# Mutating a Minibinder Against a Cupin Protein

Our target is a cupin domain-containing protein from Flavobacteriaceae.

Target sequence: MKQLLRFALCTALVLAVFGCKESAPATPADQSTPEAPETPKVASLEIDPLTDPLVVGKDYIQMFSDTLGVQMYLMTMKPGDSVGLHVHPDHTVYVLEGGKLMLYLDGTETMEMELPTGAGFVSGPLTDAATNIGDTEIQLIISEIYRPRE

Starting minibinder, 73 residues: MQTVEVEVAGEKNEIEIPELGFLMLGDVLVMPVEINGKEYTVIVEGQEDEETGEFYWLLIVENDDDVYTKRLN

The predicted pose of the binder on its target:
């Protein structure tokens, strides 16, 4: 059983029982008739908007896709641009156009990092902020992977 | 960037790779590099020594003809 996803599933219903009841909240449930094959859904992601990369970095992001538990986007940072503190899940970065970042890792550690054009990274969860401290525009394709590992 | 000595095709060469302080256990860096006119793929992985538990970065430099592997720390 892969990926679970269930919890969801359905159903739920507990049925609540307090005082009242009810019974028939079901109308919407009819729309989810499970005759079709179940496809994985990402709908249940609960991402904290205070640290969501798509919210914190919204001024620099062009979304490509949000499907299969993965959000893929282009991040473009001109010289001096800065993205505040945000939390990545497992994630990938592909460097379309390189440059130099100052990375601020959670715990107050900072480091300069040069990103070579054409480099790719696959990393586990990370909390960071970043500033483009170089004199060129940086372009990264980033995937945030919220789908659980197996 | 840091400079690392590698040996490919029987020759010692130097390549430049990013600073790796952010690359943790299980993380991977992949990048292309050109050495003496040939293209190679550089792969760096954060790994754990099976006997000692010590963390290290494993460097792999390869193409269709050559492969070189080195533990960086």
């Amino acid at each position: 059983m892969k990926q679970l996803l269930r919890f969801a599933l359905c159903t739920a219903l507990v049925l609540a029982v307090f005082g009242c009841k009810e019974s028939a909240p079901a109308t919407p449930a009819d729309q989810s008739t499970p005759e079709a094959p179940e496809t994985p859904k990402v709908a249940s992601l609960e991402i904290d908007p205070l640290t969501d990369p798509l919210v914190v970095g919204k001024d620099y992001i062009q979304m490509f896709s949000d499907t299969l538990g993965v959000q893929m986007y282009l991040m473009t940072m001109k010289p001096g641009d800065s993205v505040g503190l945000h939390v990545h899940p497992d994630h990938t970065v592909y460097v379309l156009e390189g440059g130099k970042l100052m990375l601020y890792l959670d715990g107050t550690e900072t480091m300069e990092m040069e990103l070579p054009t054409g480099a790719g990274f696959v990393s586990g969860p990370l909390t960071d902020a970043a500033t483009n401290i170089g004199d060129t525009e940086i372009q990264l394709i980033i995937s945030e992977i919220y789908r659980p590992r197996e | 960037m840091q400079t690392v000595e590698v040996e490919v095709a029987g020759e010692k060469n130097e390549i430049e790779i990013p600073e790796l302080g952010f690359l943790m256990l299980g993380d991977v860096l992949v990048m292309p590099v050109e050495i003496n006119g040939k293209e190679y793929t550089v792969i760096v992985e954060g790994q754990e020594d099976e006997e000692t538990g010590e963390f290290y970065w494993l460097l792999i430099v390869e193409n269709d003809d050559d492969v070189y592997t080195k533990r960086l720390n």

The site lies mainly on strands between target M111 and L126. At the start, binder strand 3 hydrogen-bonds to the backbone of target G120 and V122, while binder helix 1 rests against target M111, M113 and F121. Every structure and binding outcome here is a computer prediction, and none is measured in an assay.

All mutations are in the binder, and residues numbered above 100 are always the target's. Each design is built from, and compared with, the best design so far. Only improvements carry forward.

## Design 1: P18H/F22T

Which way does predicted affinity move with P18H/F22T?

Result: Sharply downward. Loop residue P18 had touched P116, and F22 in helix 1 had covered M111, M113 and F121. Now the binder cannot be placed reliably. Polar replacements may suit this greasy surface poorly, though we cannot separate their effects.

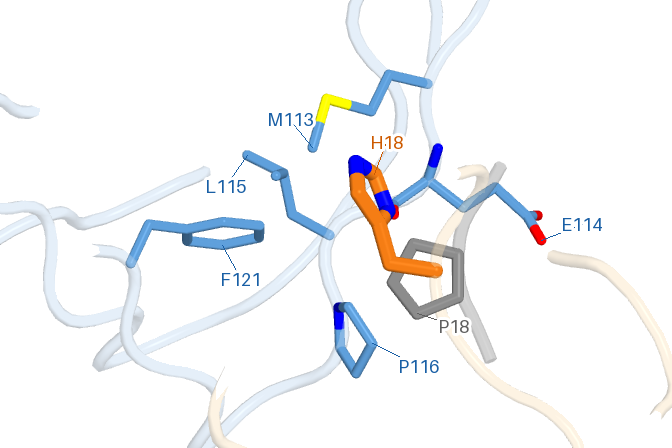
P18H is overlaid on the earlier pose near target M113, P116 and F121, with the old side chain gray, the new one orange and target residues blue. Throughout, dashed lines are the polar contacts of just the one model drawn; the description keeps to bonds found in a majority of the models.

## Design 2: G26F

Is modelled complex formation favoured or disfavoured by G26F?

Result: Strongly disfavoured. Loop residue G26 had no steady contact, and the mutant has no dependable binding position. Perhaps a large ring lacks room in this setting, with F22 nearby.

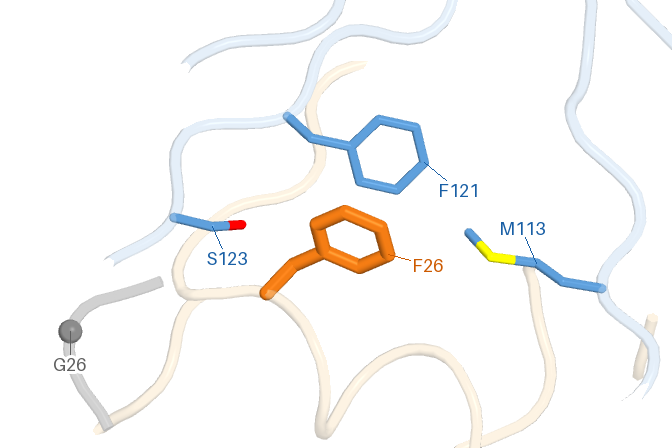
G26F is overlaid on the earlier pose near target M113, F121 and S123.

## Design 3: V28F/L29F

Can you tell me whether V28F/L29F is predicted to bind less or more avidly than the best design so far?

Result: More avidly, so both mutations stay. In strand 3, F28 keeps the backbone hydrogen bond to V122 and adds packing there, while F29 reaches A119 as well as F121. The binder shifts: F22 meets L105, V30 settles against G120, and M1 leaves P116. Broader rings plausibly cover this hydrophobic strand more fully.

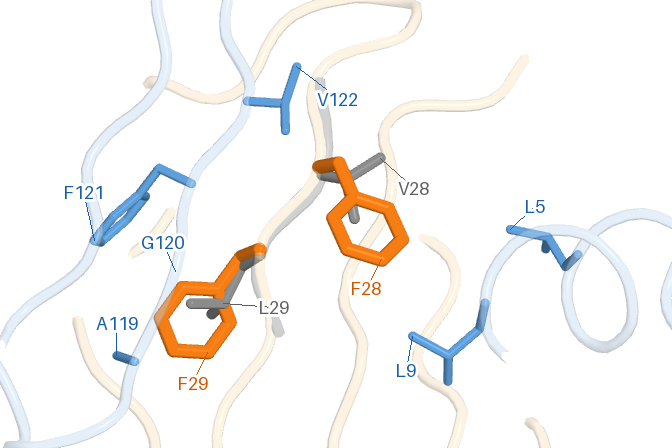
V28F/L29F appears by target A119 through V122, with the old binder overlaid on the new pose.

## Design 4: P18Y/V30Y

In which direction does P18Y/V30Y move the computed affinity?

Result: Far downward. P18 had contacted P116, and V30 in strand 3 had paired with G120. No trustworthy arrangement remains. Either tyrosine may be too bulky.

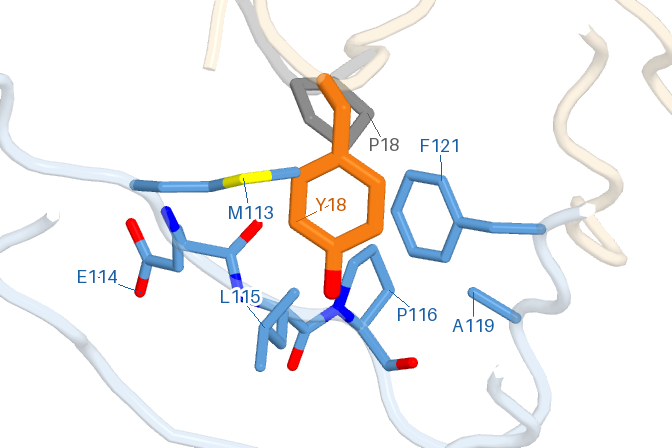
P18Y is overlaid on the earlier pose near target M113, P116 and F121.

## Design 5: I43D

Is I43D expected to favour or disfavour the complex?

Result: It strongly disfavours it. Neither side chain at this strand 4 position steadily touches the target, yet the binder moves and F22 loses L105. Aspartate is charged and a poor strand former, so it may disturb the binder's own fold.

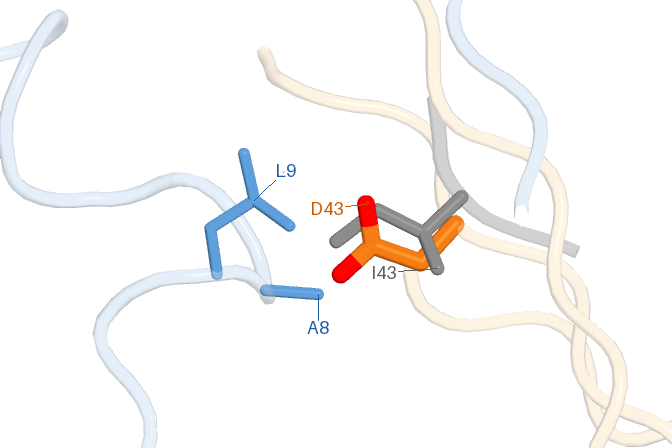
I43D is shown with target A8 and L9.

## Design 6: E19P/Y56W

Should we expect E19P/Y56W to bind less or more avidly?

Result: Less avidly. Loop residue E19 only grazed M111 and M113, whereas P19 rests on M113. Position 56 in strand 5 stays out of steady contact. The shifted binder gains hydrogen bonds to S123 and V122 but loses packing by P18 on P116, F22 on L105 and D27 on S123. The losses may outweigh the gains.

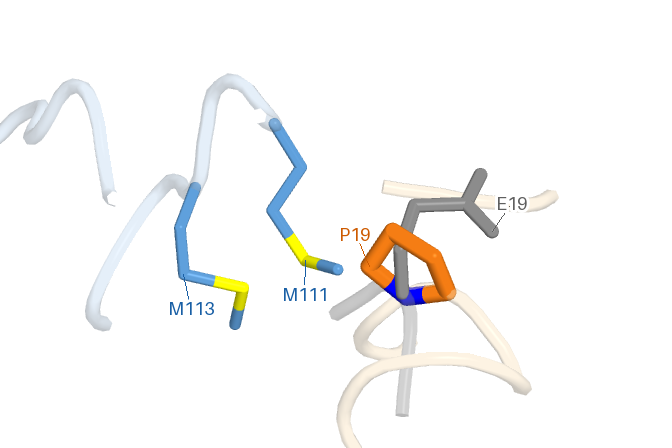
E19P is shown with target M111 and M113.

## Design 7: F22V/G26F/L58N

Where does predicted affinity go with F22V/G26F/L58N?

Result: Upward, and all three carry forward. F22 had touched L105, M113 and F121. Now V22 touches M111 and M113, and F26 covers M113 and F121. Position 58 in strand 5 has no steady contact either way.

As the binder moves, L25 meets M111 and hydrogen-bonds to S123, D27 trades S123 and G124 for backbone pairing with V122, and P18 leaves P116. G26F alone fared badly, so shrinking residue 22 may make room for the ring, although N58, F28 and F29 are also new since then.

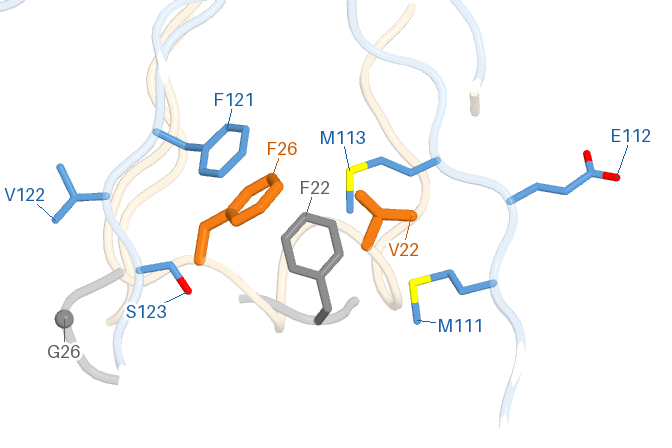
F22V/G26F appears by target M111, M113 and F121, with the old binder overlaid on the new pose.

## Design 8: V8A

Is predicted complex formation favoured or disfavoured by V8A?

Result: Neither; it is about the same, so V8 stays. The binder shifts, but neither residue at this strand 1 position steadily contacts the target.

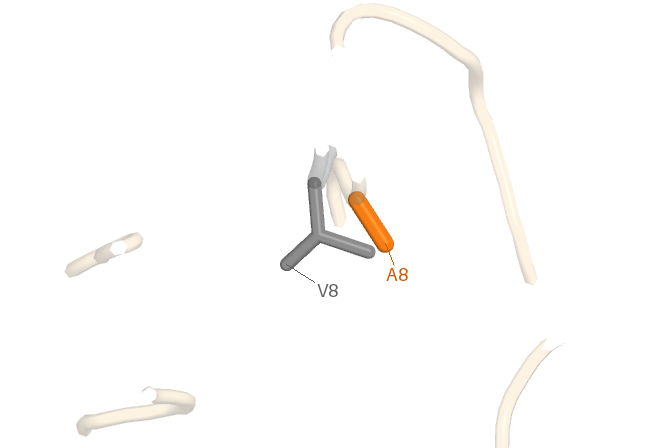
V8A is shown with no target residue close enough to draw.

## Design 9: V22F/L25I/P32Q

Is V22F/L25I/P32Q modelled to bind less or more avidly?

Result: Much less avidly. F22 adds L103, L115 and F121 to its contacts. In helix 1, I25 adds L105 and L126, and its backbone bonds to target K2 and R6 instead of S123. In the shifted complex P18 reaches M113, but F26 loses it, and Q32 loses proline's contact with G118. The rings at 22 and 26 may compete for one patch.

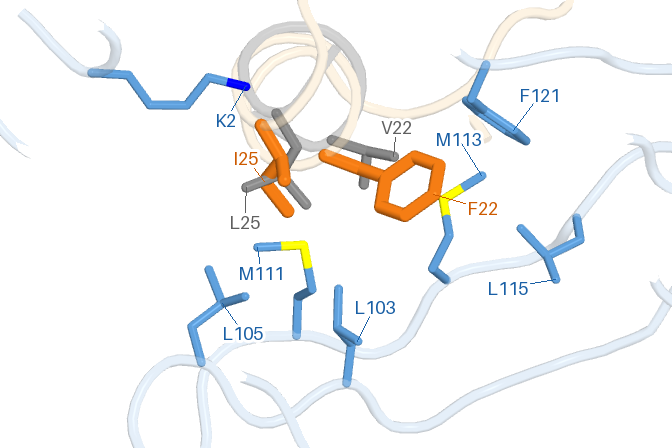
V22F/L25I is shown with target L105, M111, M113 and F121.

## Design 10: L25I/F28L/V30M

Which way does L25I/F28L/V30M send the modelled affinity?

Result: Steeply downward. L28 and M30 preserve their strand contacts. I25 again gains L105 and L126 but drops the S123 hydrogen bond, and V22 slips off M111. Beta-branched isoleucine may fit this helix poorly, but the other mutations could also matter.

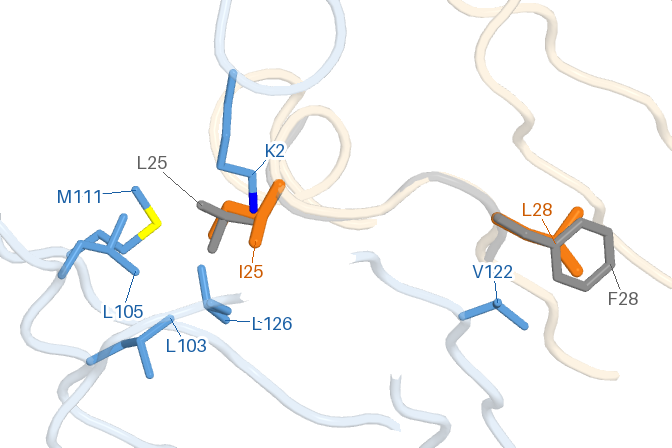
L25I/F28L appears by target L105, M111, V122 and L126, with the old binder overlaid on the new pose.

## Design 11: F26S/D27G/P32I

Does F26S/D27G/P32I favour or disfavour the computed complex?

Result: It heavily disfavours it. These positions had engaged M113, F121, V122 and G118, and now the binder's placement is uncertain. Losing the ring, or loosening strand 3 with glycine, could be responsible, with P32I also in play.

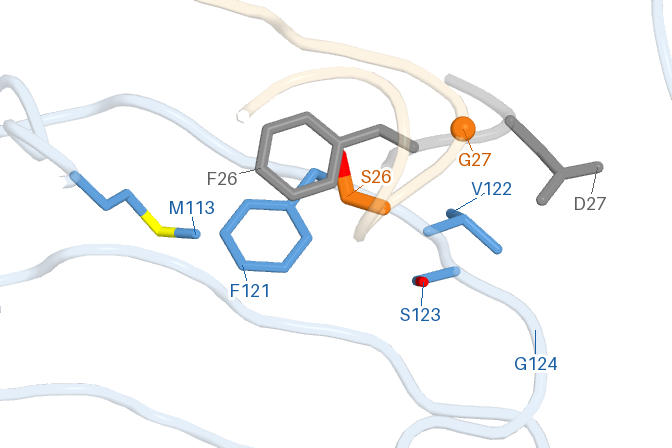
F26S/D27G is overlaid on the earlier pose near target M113, F121 and V122.

## Design 12: D27E/F28M/F29I

Would you expect D27E/F28M/F29I to bind less or more avidly?

Result: Far less avidly, by prediction. Pairing with V122 survives, and E27 and F26 now touch S123. However, I29 misses A119, V30 loses its packing against G120, and M31 leaves P116. Backbone pairing apparently needs close side-chain packing around it.

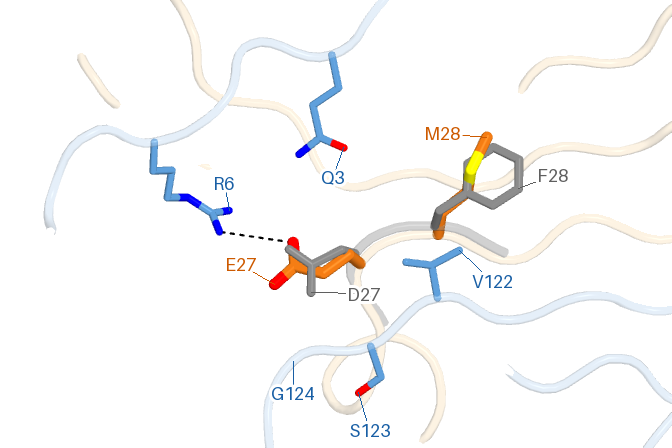
D27E/F28M appears by target V122, S123 and G124, with the old binder overlaid on the new pose.

## Design 13: M1N/F26V/I43P

How does predicted affinity move with M1N/F26V/I43P?

Result: Sharply downward. M1 had rested on E114 and P116, while N1 only brushes E114. The binder shifts, L25 gains L105, and V26 keeps F121 but exchanges M113 for S123. Position 43 still lacks steady contact, though proline may disrupt strand 4. Any of the three could contribute.

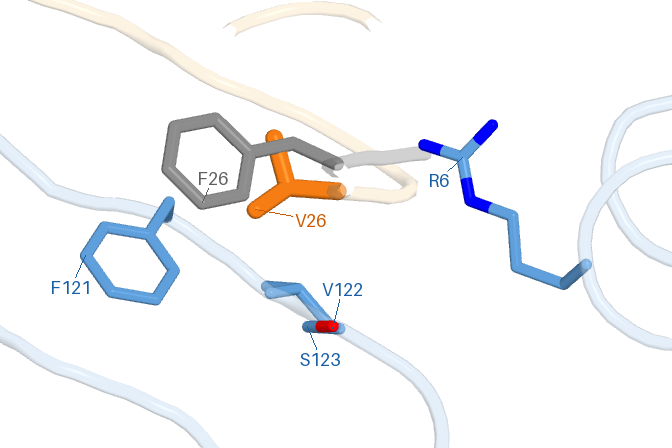
F26V appears by target F121, V122 and S123, with the old binder overlaid on the new pose.

## Design 14: G46R

Is modelled complex formation favoured or disfavoured by G46R?

Result: Favoured, and R46 is kept. Neither glycine nor arginine at this strand 4 position steadily touches the target, so the contacts do not explain the gain.

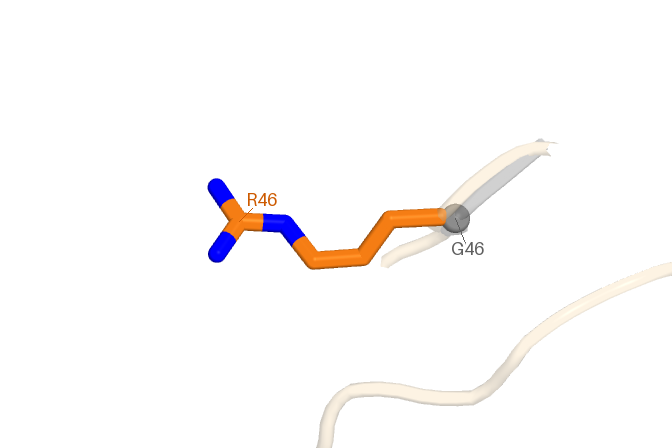
G46R is shown with no target residue near enough to draw.

## Design 15: F28V/F29L/I43V

Is F28V/F29L/I43V predicted to bind less or more avidly than the best design so far?

Result: Much less avidly. V28 retains V122, and V43, like I43, makes no steady contact. F26 gains S123, but L29 loses A119 and V30 stops packing against G120. This seems to undo much of the coverage gained in design 3.

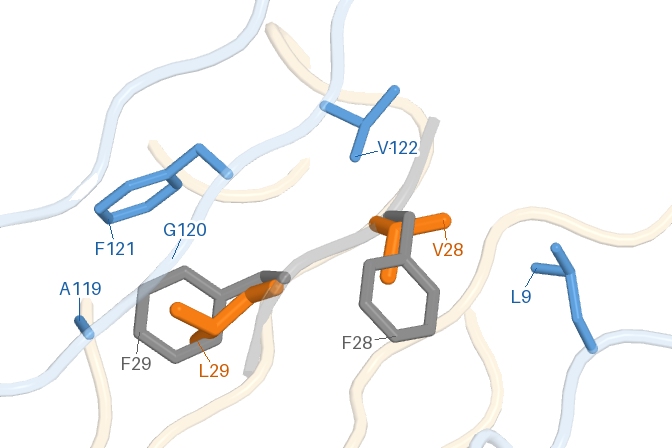
F28V/F29L appears by target A119 through V122, with the old binder overlaid on the new pose.

## Design 16: F26K

Which direction does computed affinity take with F26K?

Result: Far downward. K26 still touches F121 but loses M113, while L25 gains L105. A flexible, charged side chain probably cannot replace a ring bridging two hydrophobic residues.

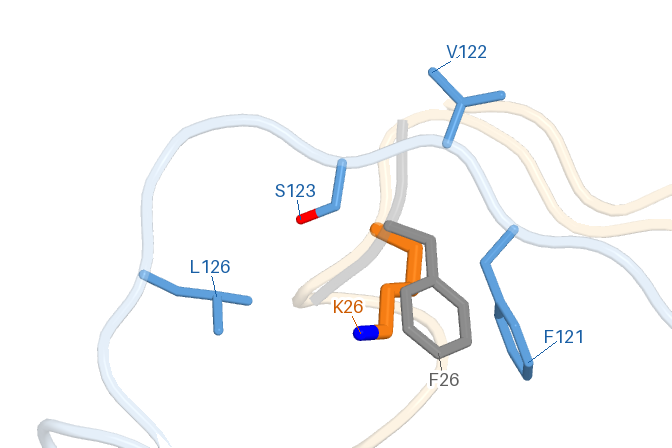
F26K appears by target F121, S123 and L126, with the old binder overlaid on the new pose.

## Design 17: F29H

Is the predicted complex favoured or disfavoured by F29H?

Result: Strongly disfavoured. H29 keeps F121 but loses A119, even as L25 gains L105 and F26 gains S123. Histidine is smaller and more polar than phenylalanine, which suggests that being aromatic is not enough here.

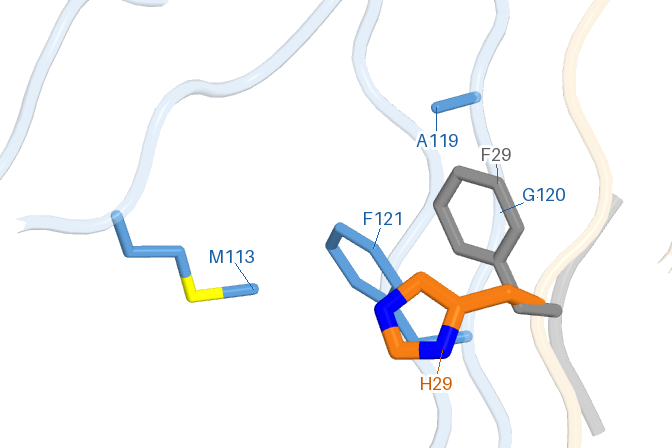
F29H is shown with target M113, A119, G120 and F121.

## Design 18: F28V

Can you say whether F28V is modelled to bind less or more avidly?

Result: Less avidly. V28 still pairs with and touches V122, but V30 loses its packing against G120, so the ring may help seat the strand. The drop is smaller than in design 15, implying an added cost there from F29L, I43V or both.

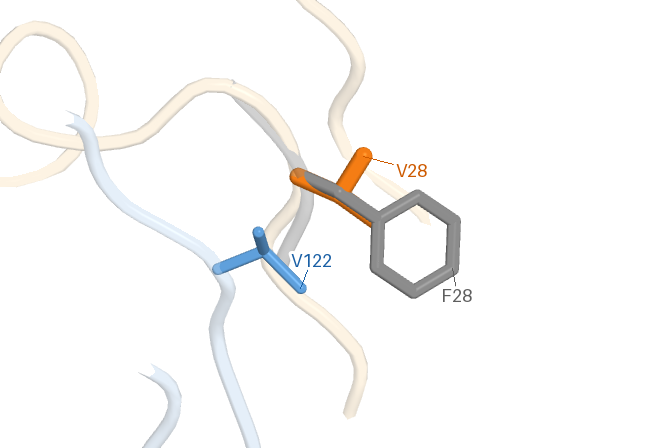
F28V is shown with target V122.

## What this target wants

The best design overall is design 14, carrying F22V/G26F/V28F/L29F/G46R/L58N. It is predicted to bind far better than the start, with a confidently modelled interface.

Final sequence: MQTVEVEVAGEKNEIEIPELGVLMLFDFFVMPVEINGKEYTVIVERQEDEETGEFYWNLIVENDDDVYTKRLN

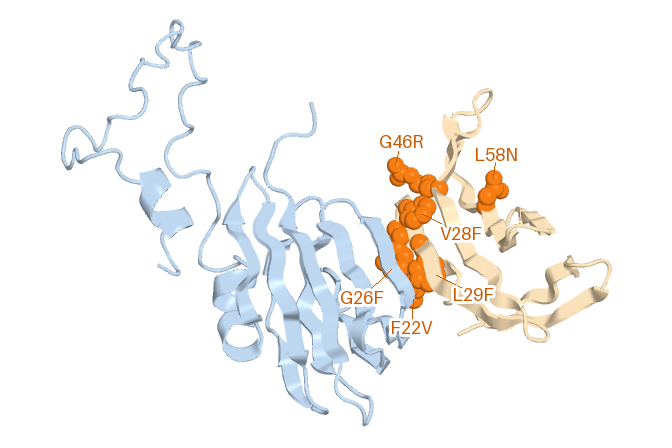
The final complex shows the target in pale blue and the binder in pale orange, with side chains that differ from the start as orange spheres.

The predictions favour a binder strand whose residues 27, 28 and 30 pair with the backbone of target V122 and G120, surrounded by hydrophobic packing. They prefer phenylalanine at binder 26 across M113 and F121, at 28 against V122, and at 29 across A119 and F121. A single substitution supports each choice.

With less certainty, they favour a small hydrophobic residue at 22 alongside F26, and leucine at 25 against M111. Binder M1, M31 and P32 cover the edge from E114 to A119, and R46 helps for reasons unknown.

The predictions argue against smaller or polar replacements for the three rings, large rings at both 22 and 26, and aspartate at 43, even though that position makes no steady contact with the target.